# Nanobody variants against a GTP pyrophosphokinase

A protein surface that mixes charged and nonpolar groups poses a chemical problem: a binder gains by covering hydrocarbon, but pays for each polar group it takes from water without supplying a new partner. This site on a GTP pyrophosphokinase from Eubacteriales is such a surface, formed from helices and their adjoining loops. The binder is a nanobody of 125 residues.

Target sequence: MLEKAIEIAVEAHRGQIDKAGKEYILHPMRVMLRGRNDTEMIVGILHDVVEDTPITIDMLRLEGFSEDILTAIECVTKRRGESYGTFIDRVLTNPLATQVKLYDMEDNMNRDRIPYPTPKDEARFRKYEKYHKVILQQLKEYQKAGLI

Starting binder sequence: QVQLQESGGGLVQPGGSLRLSCAASGFTSSILLYGWFRQAPGKEREFVAASFARISLTNYADSVKGRFTISTDNAKNTVYLQMNSLNSGDTAVYYCAAQVTNAKTNDTEEAFDYWGQGTQVTVSS

Folding the sequences together gives this model.
Amino acid sequence: MLEKAIEIAVEAHRGQIDKAGKEYILHPMRVMLRGRNDTEMIVGILHDVVEDTPITIDMLRLEGFSEDILTAIECVTKRRGESYGTFIDRVLTNPLATQVKLYDMEDNMNRDRIPYPTPKDEARFRKYEKYHKVILQQLKEYQKAGLI
Amino acid sequence: QVQLQESGGGLVQPGGSLRLSCAASGFTSSILLYGWFRQAPGKEREFVAASFARISLTNYADSVKGRFTISTDNAKNTVYLQMNSLNSGDTAVYYCAAQVTNAKTNDTEEAFDYWGQGTQVTVSS
Repeated sequence: MLEKAIEIAVEAHRGQIDKAGKEYILHPMRVMLRGRNDTEMIVGILHDVVEDTPITIDMLRLEGFSEDILTAIECVTKRRGESYGTFIDRVLTNPLATQVKLYDMEDNMNRDRIPYPTPKDEARFRKYEKYHKVILQQLKEYQKAGLI
Repeated sequence: QVQLQESGGGLVQPGGSLRLSCAASGFTSSILLYGWFRQAPGKEREFVAASFARISLTNYADSVKGRFTISTDNAKNTVYLQMNSLNSGDTAVYYCAAQVTNAKTNDTEEAFDYWGQGTQVTVSS
């Protein structure tokens, strides 16, 4: 399933460009490579396909991805009109989603990808720093509970 | 000229099968997604099926799952809809659609940039 997930993500993100002018697929690839097992790697490479492309959860289900993978992808997919705080609260309900969101957020906090940050970019980085601490704390709680 | 040409429509008895074809021509950008939609008299156009052009990643309306199969032939720039176990509720004009713009939208129909003229499918009682 990992090779299938990579194939899907490459096709789904084809032609998308990040804020630094590079192929967008490089971001989910970096997130995937942080994964400690196939399940984290699959959620990592697929984490933006539902949010940023025409791919749906039902398409992924028909391909045979497990419901725990699909639930984690749903958790990390921000909904239209949802506040960022509400979105993070949902992510925090799922250990797999929380772990992958940590990898995602740490990649987004890499200021070296944006050579000339605007005030809007700086505000986004401060938001990330706030919620990065929240995610780290939740992962510590999951570790104590033996859920990761 | 960008064109989508449907074919294979016609009259069929209940329980019968039809295979629709849609040939794409004149595209300068790669097609990302093919779709099939249908519109019965007096009803809004509805989603039937979609498939990515280059990978076998598909979606179906609940009303056609298990009876209809979408497939692609990239060598011919063609998408197909195999329709089995047809019933009177499947009577409609069937439209082929193509998406070349890689953007998420709220409306599945809105995502499609190009549309065919439609082909009539009639399931006689």

All structures and binding outcomes here are computed predictions, not measurements. Each mutant is made from the running best, initially the starting binder, and ranked against it. Numbering is sequential along each chain and follows no antibody scheme.

## L to R at position 57

In our computational screen, L to R at position 57 is predicted to weaken binding. The binder has no reliable placement on the target with either residue at this CDR2 position, so contacts cannot explain the decline. The start remains the running best.

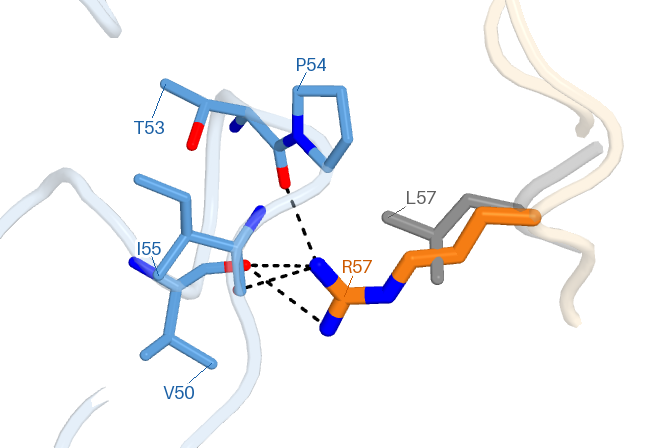
L to R at position 57 near target V50, T53, P54 and I55, with the old binder laid onto the new pose (old side chain gray, new orange, target residues blue). Each close-up shows one of several predicted models, with close polar atoms joined by dashes; the discussion ignores those that don't recur across predictions.

## F to Y at position 52 and N to D at position 102

Two replacements are made: F to Y at position 52 and N to D at position 102. The predicted outcome for binding is a decline. One adds a hydroxyl to CDR2 and the other a negative charge to CDR3, but with no trustworthy complex before or after, the cause stays open. Neither is kept.

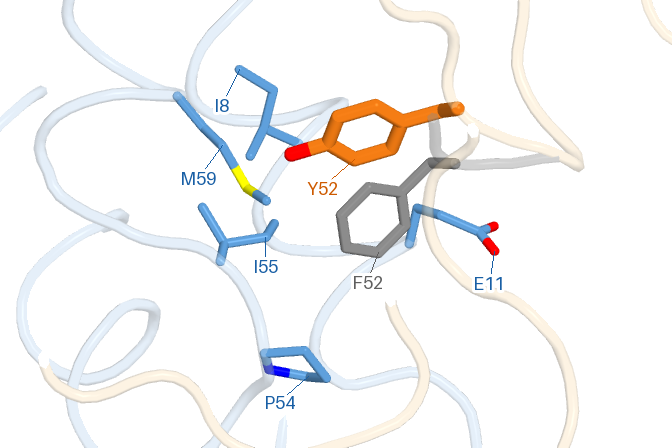
F to Y at position 52, with target I8, E11, P54, I55 and M59.

## N to P at position 102

Incorporating N to P at position 102 is expected to boost affinity. The binder now takes a defined position, with its P102 resting against target G15. Proline restricts the backbone and may steady CDR3, while a glycine, having no side chain, lets the ring come close. This mutant becomes the running best.

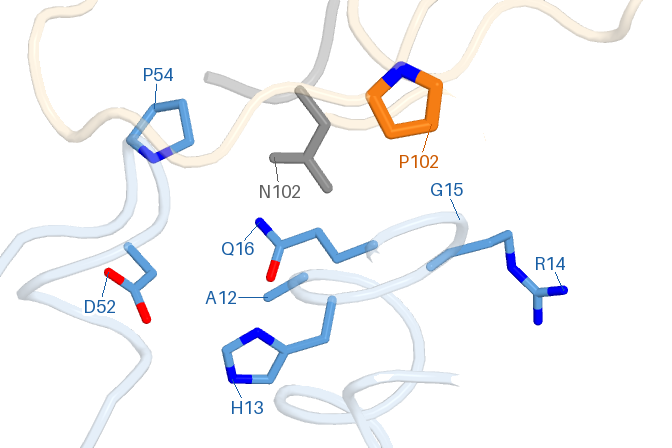
N to P at position 102, with target A12 through Q16, D52 and P54.

## L to I at position 33

L to I at position 33 is predicted to weaken binding. Binder L33, in CDR1, only grazes target P54, yet with isoleucine the complex becomes uncertain. So slight a contact explains little, though branching nearer the backbone may disturb the binder's own packing. Leucine stays.

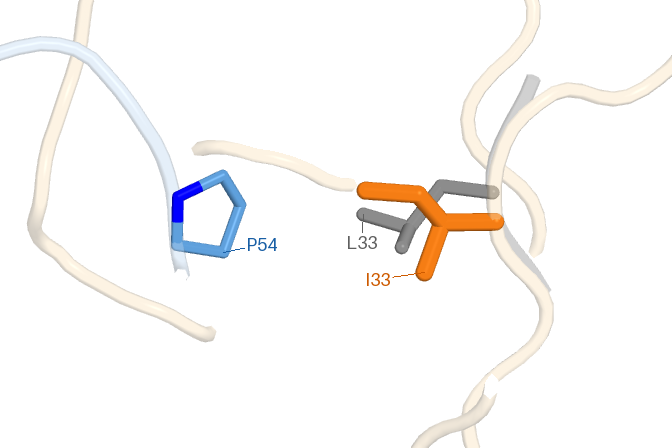
L to I at position 33, beside target P54.

## L to P at position 57 and A to G at position 103

The binder receives L to P at position 57 and A to G at position 103. The computed outcome for binding is an improvement. Binder L57 lies against target I55, M59 and E63, and proline keeps these partners while adding target I8. Binder A103 hydrogen bonds through its backbone to target Q16, whereas glycine merely brushes target D52, T53 and P54.

The whole binder also shifts. Its F52 meets target P54, its S56 hydrogen bonds to target E63, and its N106 to the backbone of target P54, while a backbone hydrogen bond between binder T105 and target D52 is lost. The benefit may lie in this new seating, and neither replacement can be credited alone. Both are carried forward.

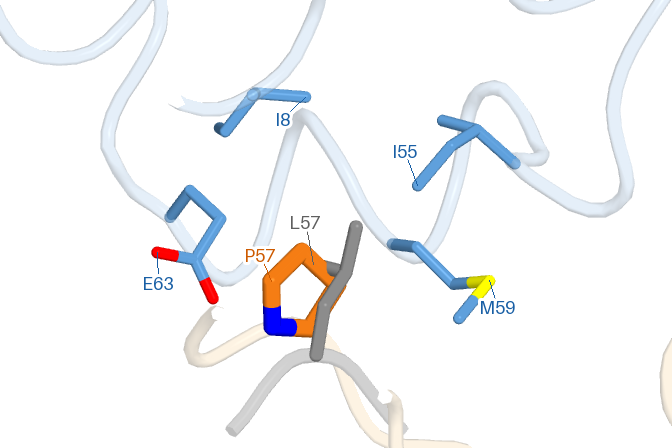
L to P at position 57, with target I8, I55, M59 and E63.

## P to Y at position 57 and K to P at position 104

Incorporating P to Y at position 57 and K to P at position 104 is expected to reduce affinity sharply. In the running best, P57 fits against target I8, I55, M59 and E63, and K104 against target D52. The mutant cannot be placed with confidence. Tyrosine may be too bulky, or proline may distort CDR3 while removing a useful charge. Both are dropped.

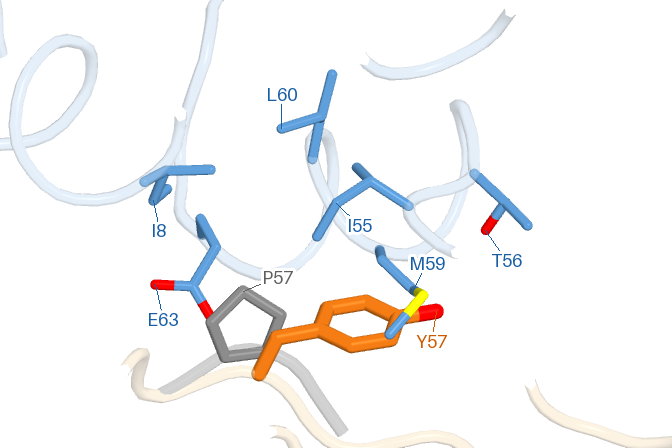
P to Y at position 57, laid onto the earlier design's pose, near target I8, I55, M59 and E63.

## G to A at position 103 and T to D at position 105

Together, G to A at position 103 and T to D at position 105 are predicted to weaken binding greatly. Both outgoing residues touch the target only lightly, around its P54, yet the mutant has no dependable binding geometry. The added methyl might hinder a turn in CDR3, or the aspartate might be repelled by nearby target acids. The running best is unchanged.

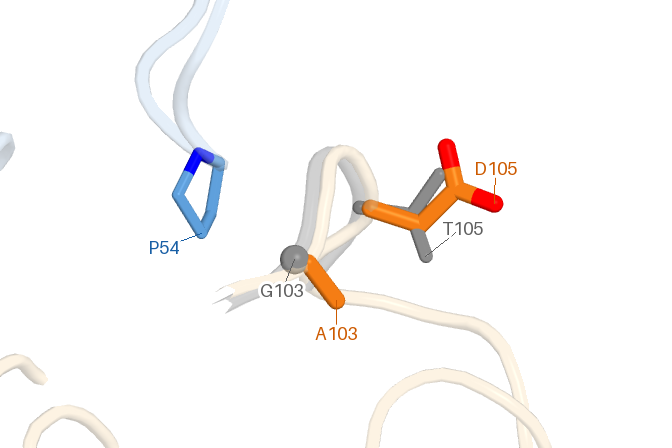
G to A at position 103 and T to D at position 105, with target P54.

## K to L at position 104

A single replacement is made: K to L at position 104. The predicted outcome for binding is a steep decline. Binder K104 lies against target D52, and with leucine no clear complex emerges. Although no salt bridge is modelled, a positive side chain plausibly suits this acidic neighbour better than plain hydrocarbon does. Lysine is retained.

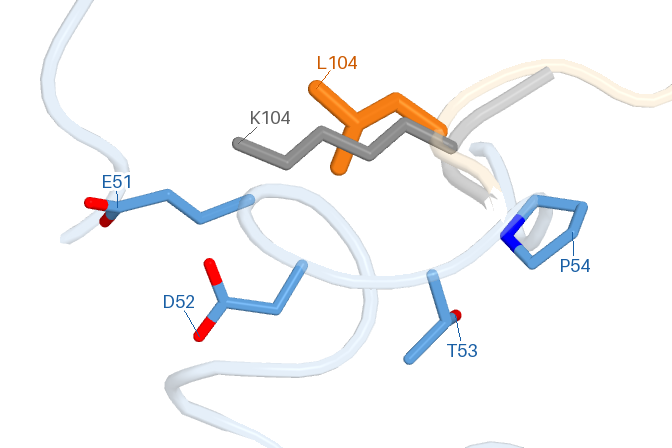
K to L at position 104, laid onto the earlier design's pose, with target E51 through P54.

## L to R at position 32 and T to S at position 105

Incorporating L to R at position 32 and T to S at position 105 is expected to reduce affinity. In CDR1, L32 leans on target R14, whereas arginine hydrogen bonds to the backbone of target A12 and R14. Serine, like threonine, just skims target P54. The new bonds may not repay lost packing and the approach of two positive charges, though serine could also contribute. Neither replacement is kept.

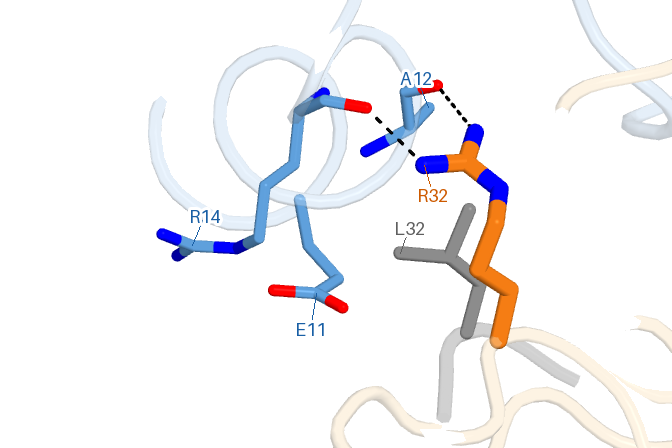
L to R at position 32, with target E11, A12 and R14.

## G to S at position 103

In our computational screen, G to S at position 103 is predicted to weaken binding. Glycine's faint contacts with target D52, T53 and P54 give way to a hydrogen bond from the serine backbone to target Q16, like the one alanine makes earlier. Glycine stays, and its backbone freedom may be worth more than that bond.

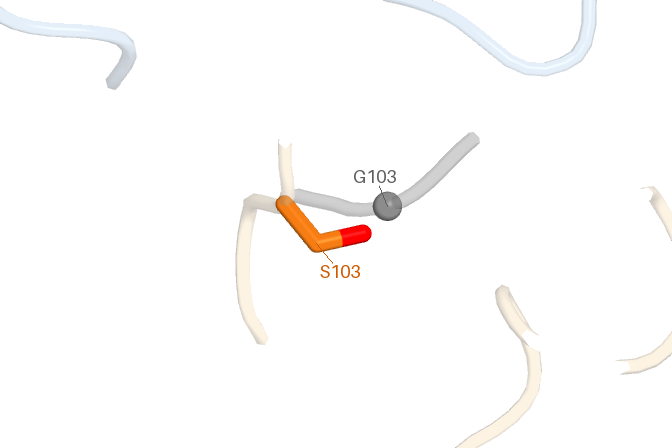
G to S at position 103, with no target residue close enough to be drawn.

## L to I at position 33 and I to Y at position 55

The binder receives L to I at position 33 and I to Y at position 55. The computed outcome for binding is a large decline. Binder I55, in CDR2, sits against target E7, I8 and E11 on a helix, while binder L33 grazes target P54. The mutant's placement is unresolved. Tyrosine may crowd the helix, but isoleucine at 33 is unfavorable alone in an earlier mutant, so either could be responsible. Both are discarded.

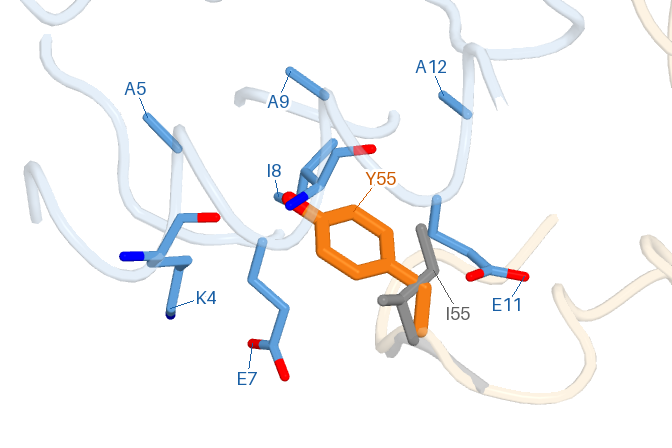
I to Y at position 55, laid onto the earlier design's pose, near target E7, I8, E11 and A12.

## N to M at position 106

Incorporating N to M at position 106 is expected to boost affinity greatly. This CDR3 residue gives up its hydrogen bond to the backbone of target P54 and instead nestles against target P54 and M59. Binder P102 also gains contact with target Q16. Covering two nonpolar side chains probably yields more than a hydrogen bond for which water competes. This mutant becomes the running best.

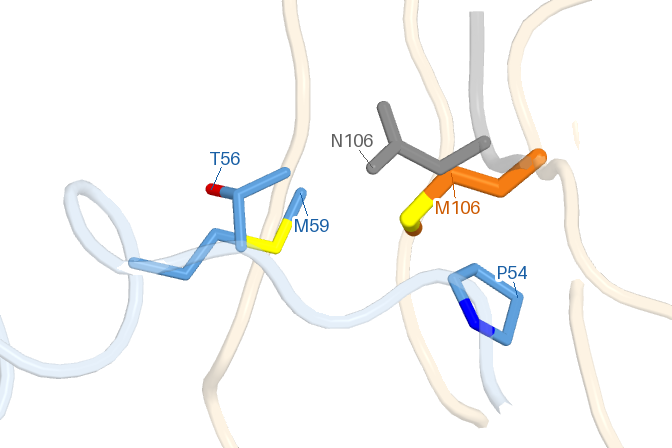
N to M at position 106, with target P54, T56 and M59.

## M to P at position 106

M to P at position 106 is predicted to weaken binding severely. Where methionine spans target P54 and M59, proline leaves the complex ill defined. Its short ring probably lacks the reach and may also bend the loop unfavorably. Methionine stays.

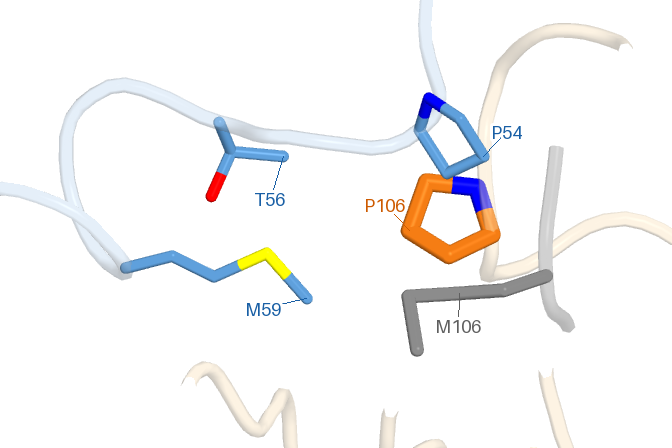
M to P at position 106, with target P54, T56 and M59.

## M to I at position 106

One replacement is made: M to I at position 106. The predicted outcome for binding is a steep decline. Isoleucine still meets target M59 but loses target P54. Nonpolar character alone thus seems insufficient, and a longer, unbranched chain may be needed to cover both. The running best stands.

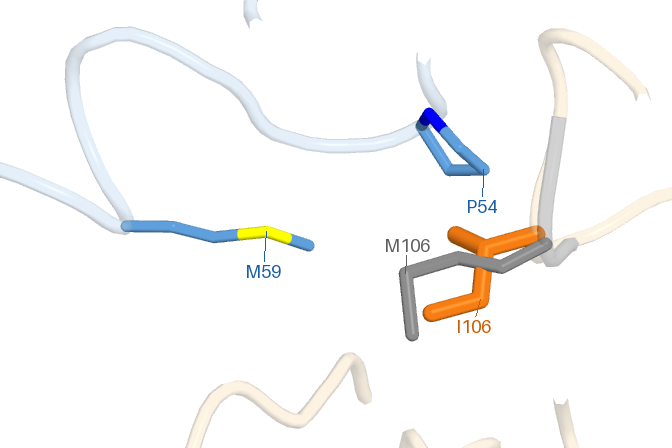
M to I at position 106, with target P54 and M59.

## L to K at position 32 and F to W at position 52

Incorporating L to K at position 32 and F to W at position 52 is expected to reduce affinity greatly. Lysine preserves leucine's contact with target R14 and adds hydrogen bonds to the backbone of target A12 and R14. Tryptophan keeps phenylalanine's partners, target A12, P54 and I55, and adds target E11. These richer contacts do not explain the loss, which might reflect repulsion from target R14 or strain around the larger ring. Neither is carried forward.

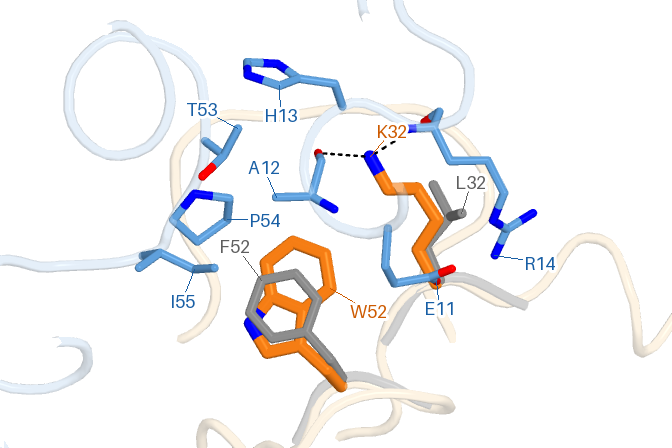
F to W at position 52 and L to K at position 32, near target E11, A12, R14, P54 and I55.

## P to D at position 102

In our computational screen, P to D at position 102 is predicted to weaken binding sharply. Proline rests on target G15 and Q16, whereas the aspartate mutant has no reliable placement. Aspartate may loosen CDR3, and its charge would be costly to bury against this target loop. Proline is kept.

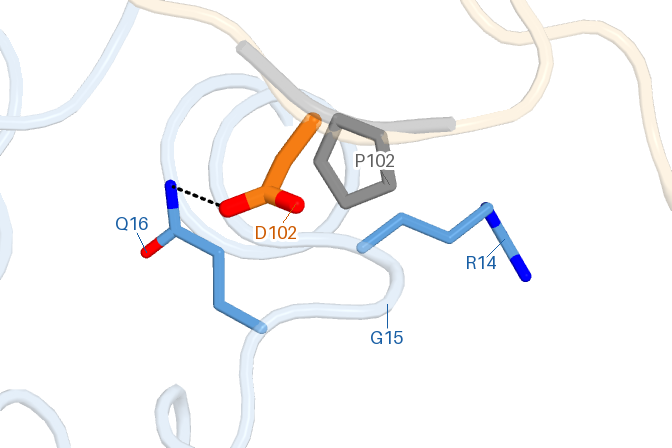
P to D at position 102, with target R14, G15 and Q16.

## P to H at position 102

The binder receives P to H at position 102. The computed outcome for binding is a large decline. Histidine touches target G15 and Q16 just as proline does, so the partners do not account for the difference. Proline's compact shape and constrained backbone are likelier reasons, and it stays.

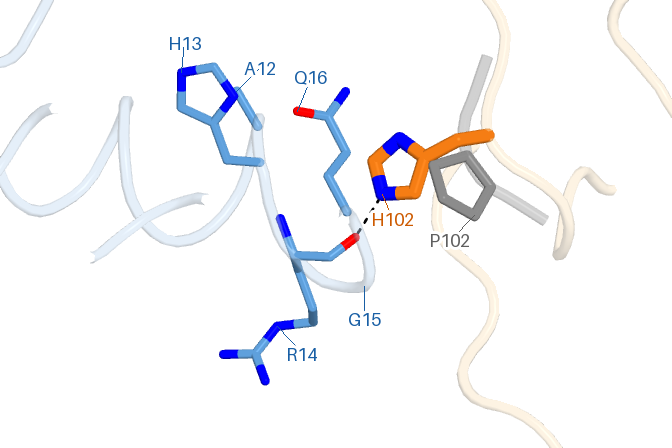
P to H at position 102, with target A12 through Q16.

## What the target asks of a binder

The overall best carries L to P at position 57, N to P at position 102, A to G at position 103 and N to M at position 106. It is predicted to bind far better than the start, and its interface is modelled with confidence.

Final binder sequence: QVQLQESGGGLVQPGGSLRLSCAASGFTSSILLYGWFRQAPGKEREFVAASFARISPTNYADSVKGRFTISTDNAKNTVYLQMNSLNSGDTAVYYCAAQVTPGKTMDTEEAFDYWGQGTQVTVSS

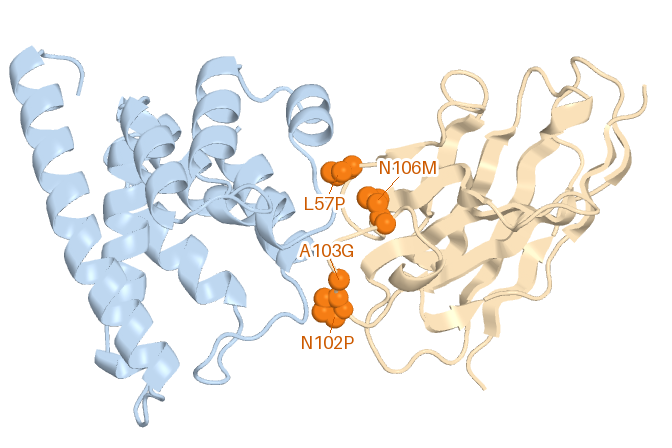
The whole final complex, with the target pale blue, the binder pale orange and side chains that differ from the start as orange spheres.

In CDR2, the predictions favor nonpolar side chains of fitting size: F52 on target A12, P54 and I55; binder I55 on target E7, I8 and E11; and binder P57 on target M59. Polar residues accompany them, though none is varied here. Binder N59 also touches target M59, binder S56 hydrogen bonds to target E63, and binder R54 forms a salt bridge with target E11 despite the nearby like charge of target R14.

In CDR3, they favor a rigid proline at 102 against target G15 and Q16, a flexible glycine at 103, a lysine at 104 beside target D52, and a long, pliable methionine at 106 across target P54 and M59. In CDR1, they favor leucine at 32, against target R14, and at 33.

The predictions argue against replacing that proline, glycine or lysine in CDR3, and against shorter or branched side chains at 106. Positive charge at 32 and larger aromatics at 52, 55 or 57 also look unfavorable, although that evidence comes only from paired replacements. Overall, they favor close nonpolar fit and suitable loop shape over additional hydrogen bonds.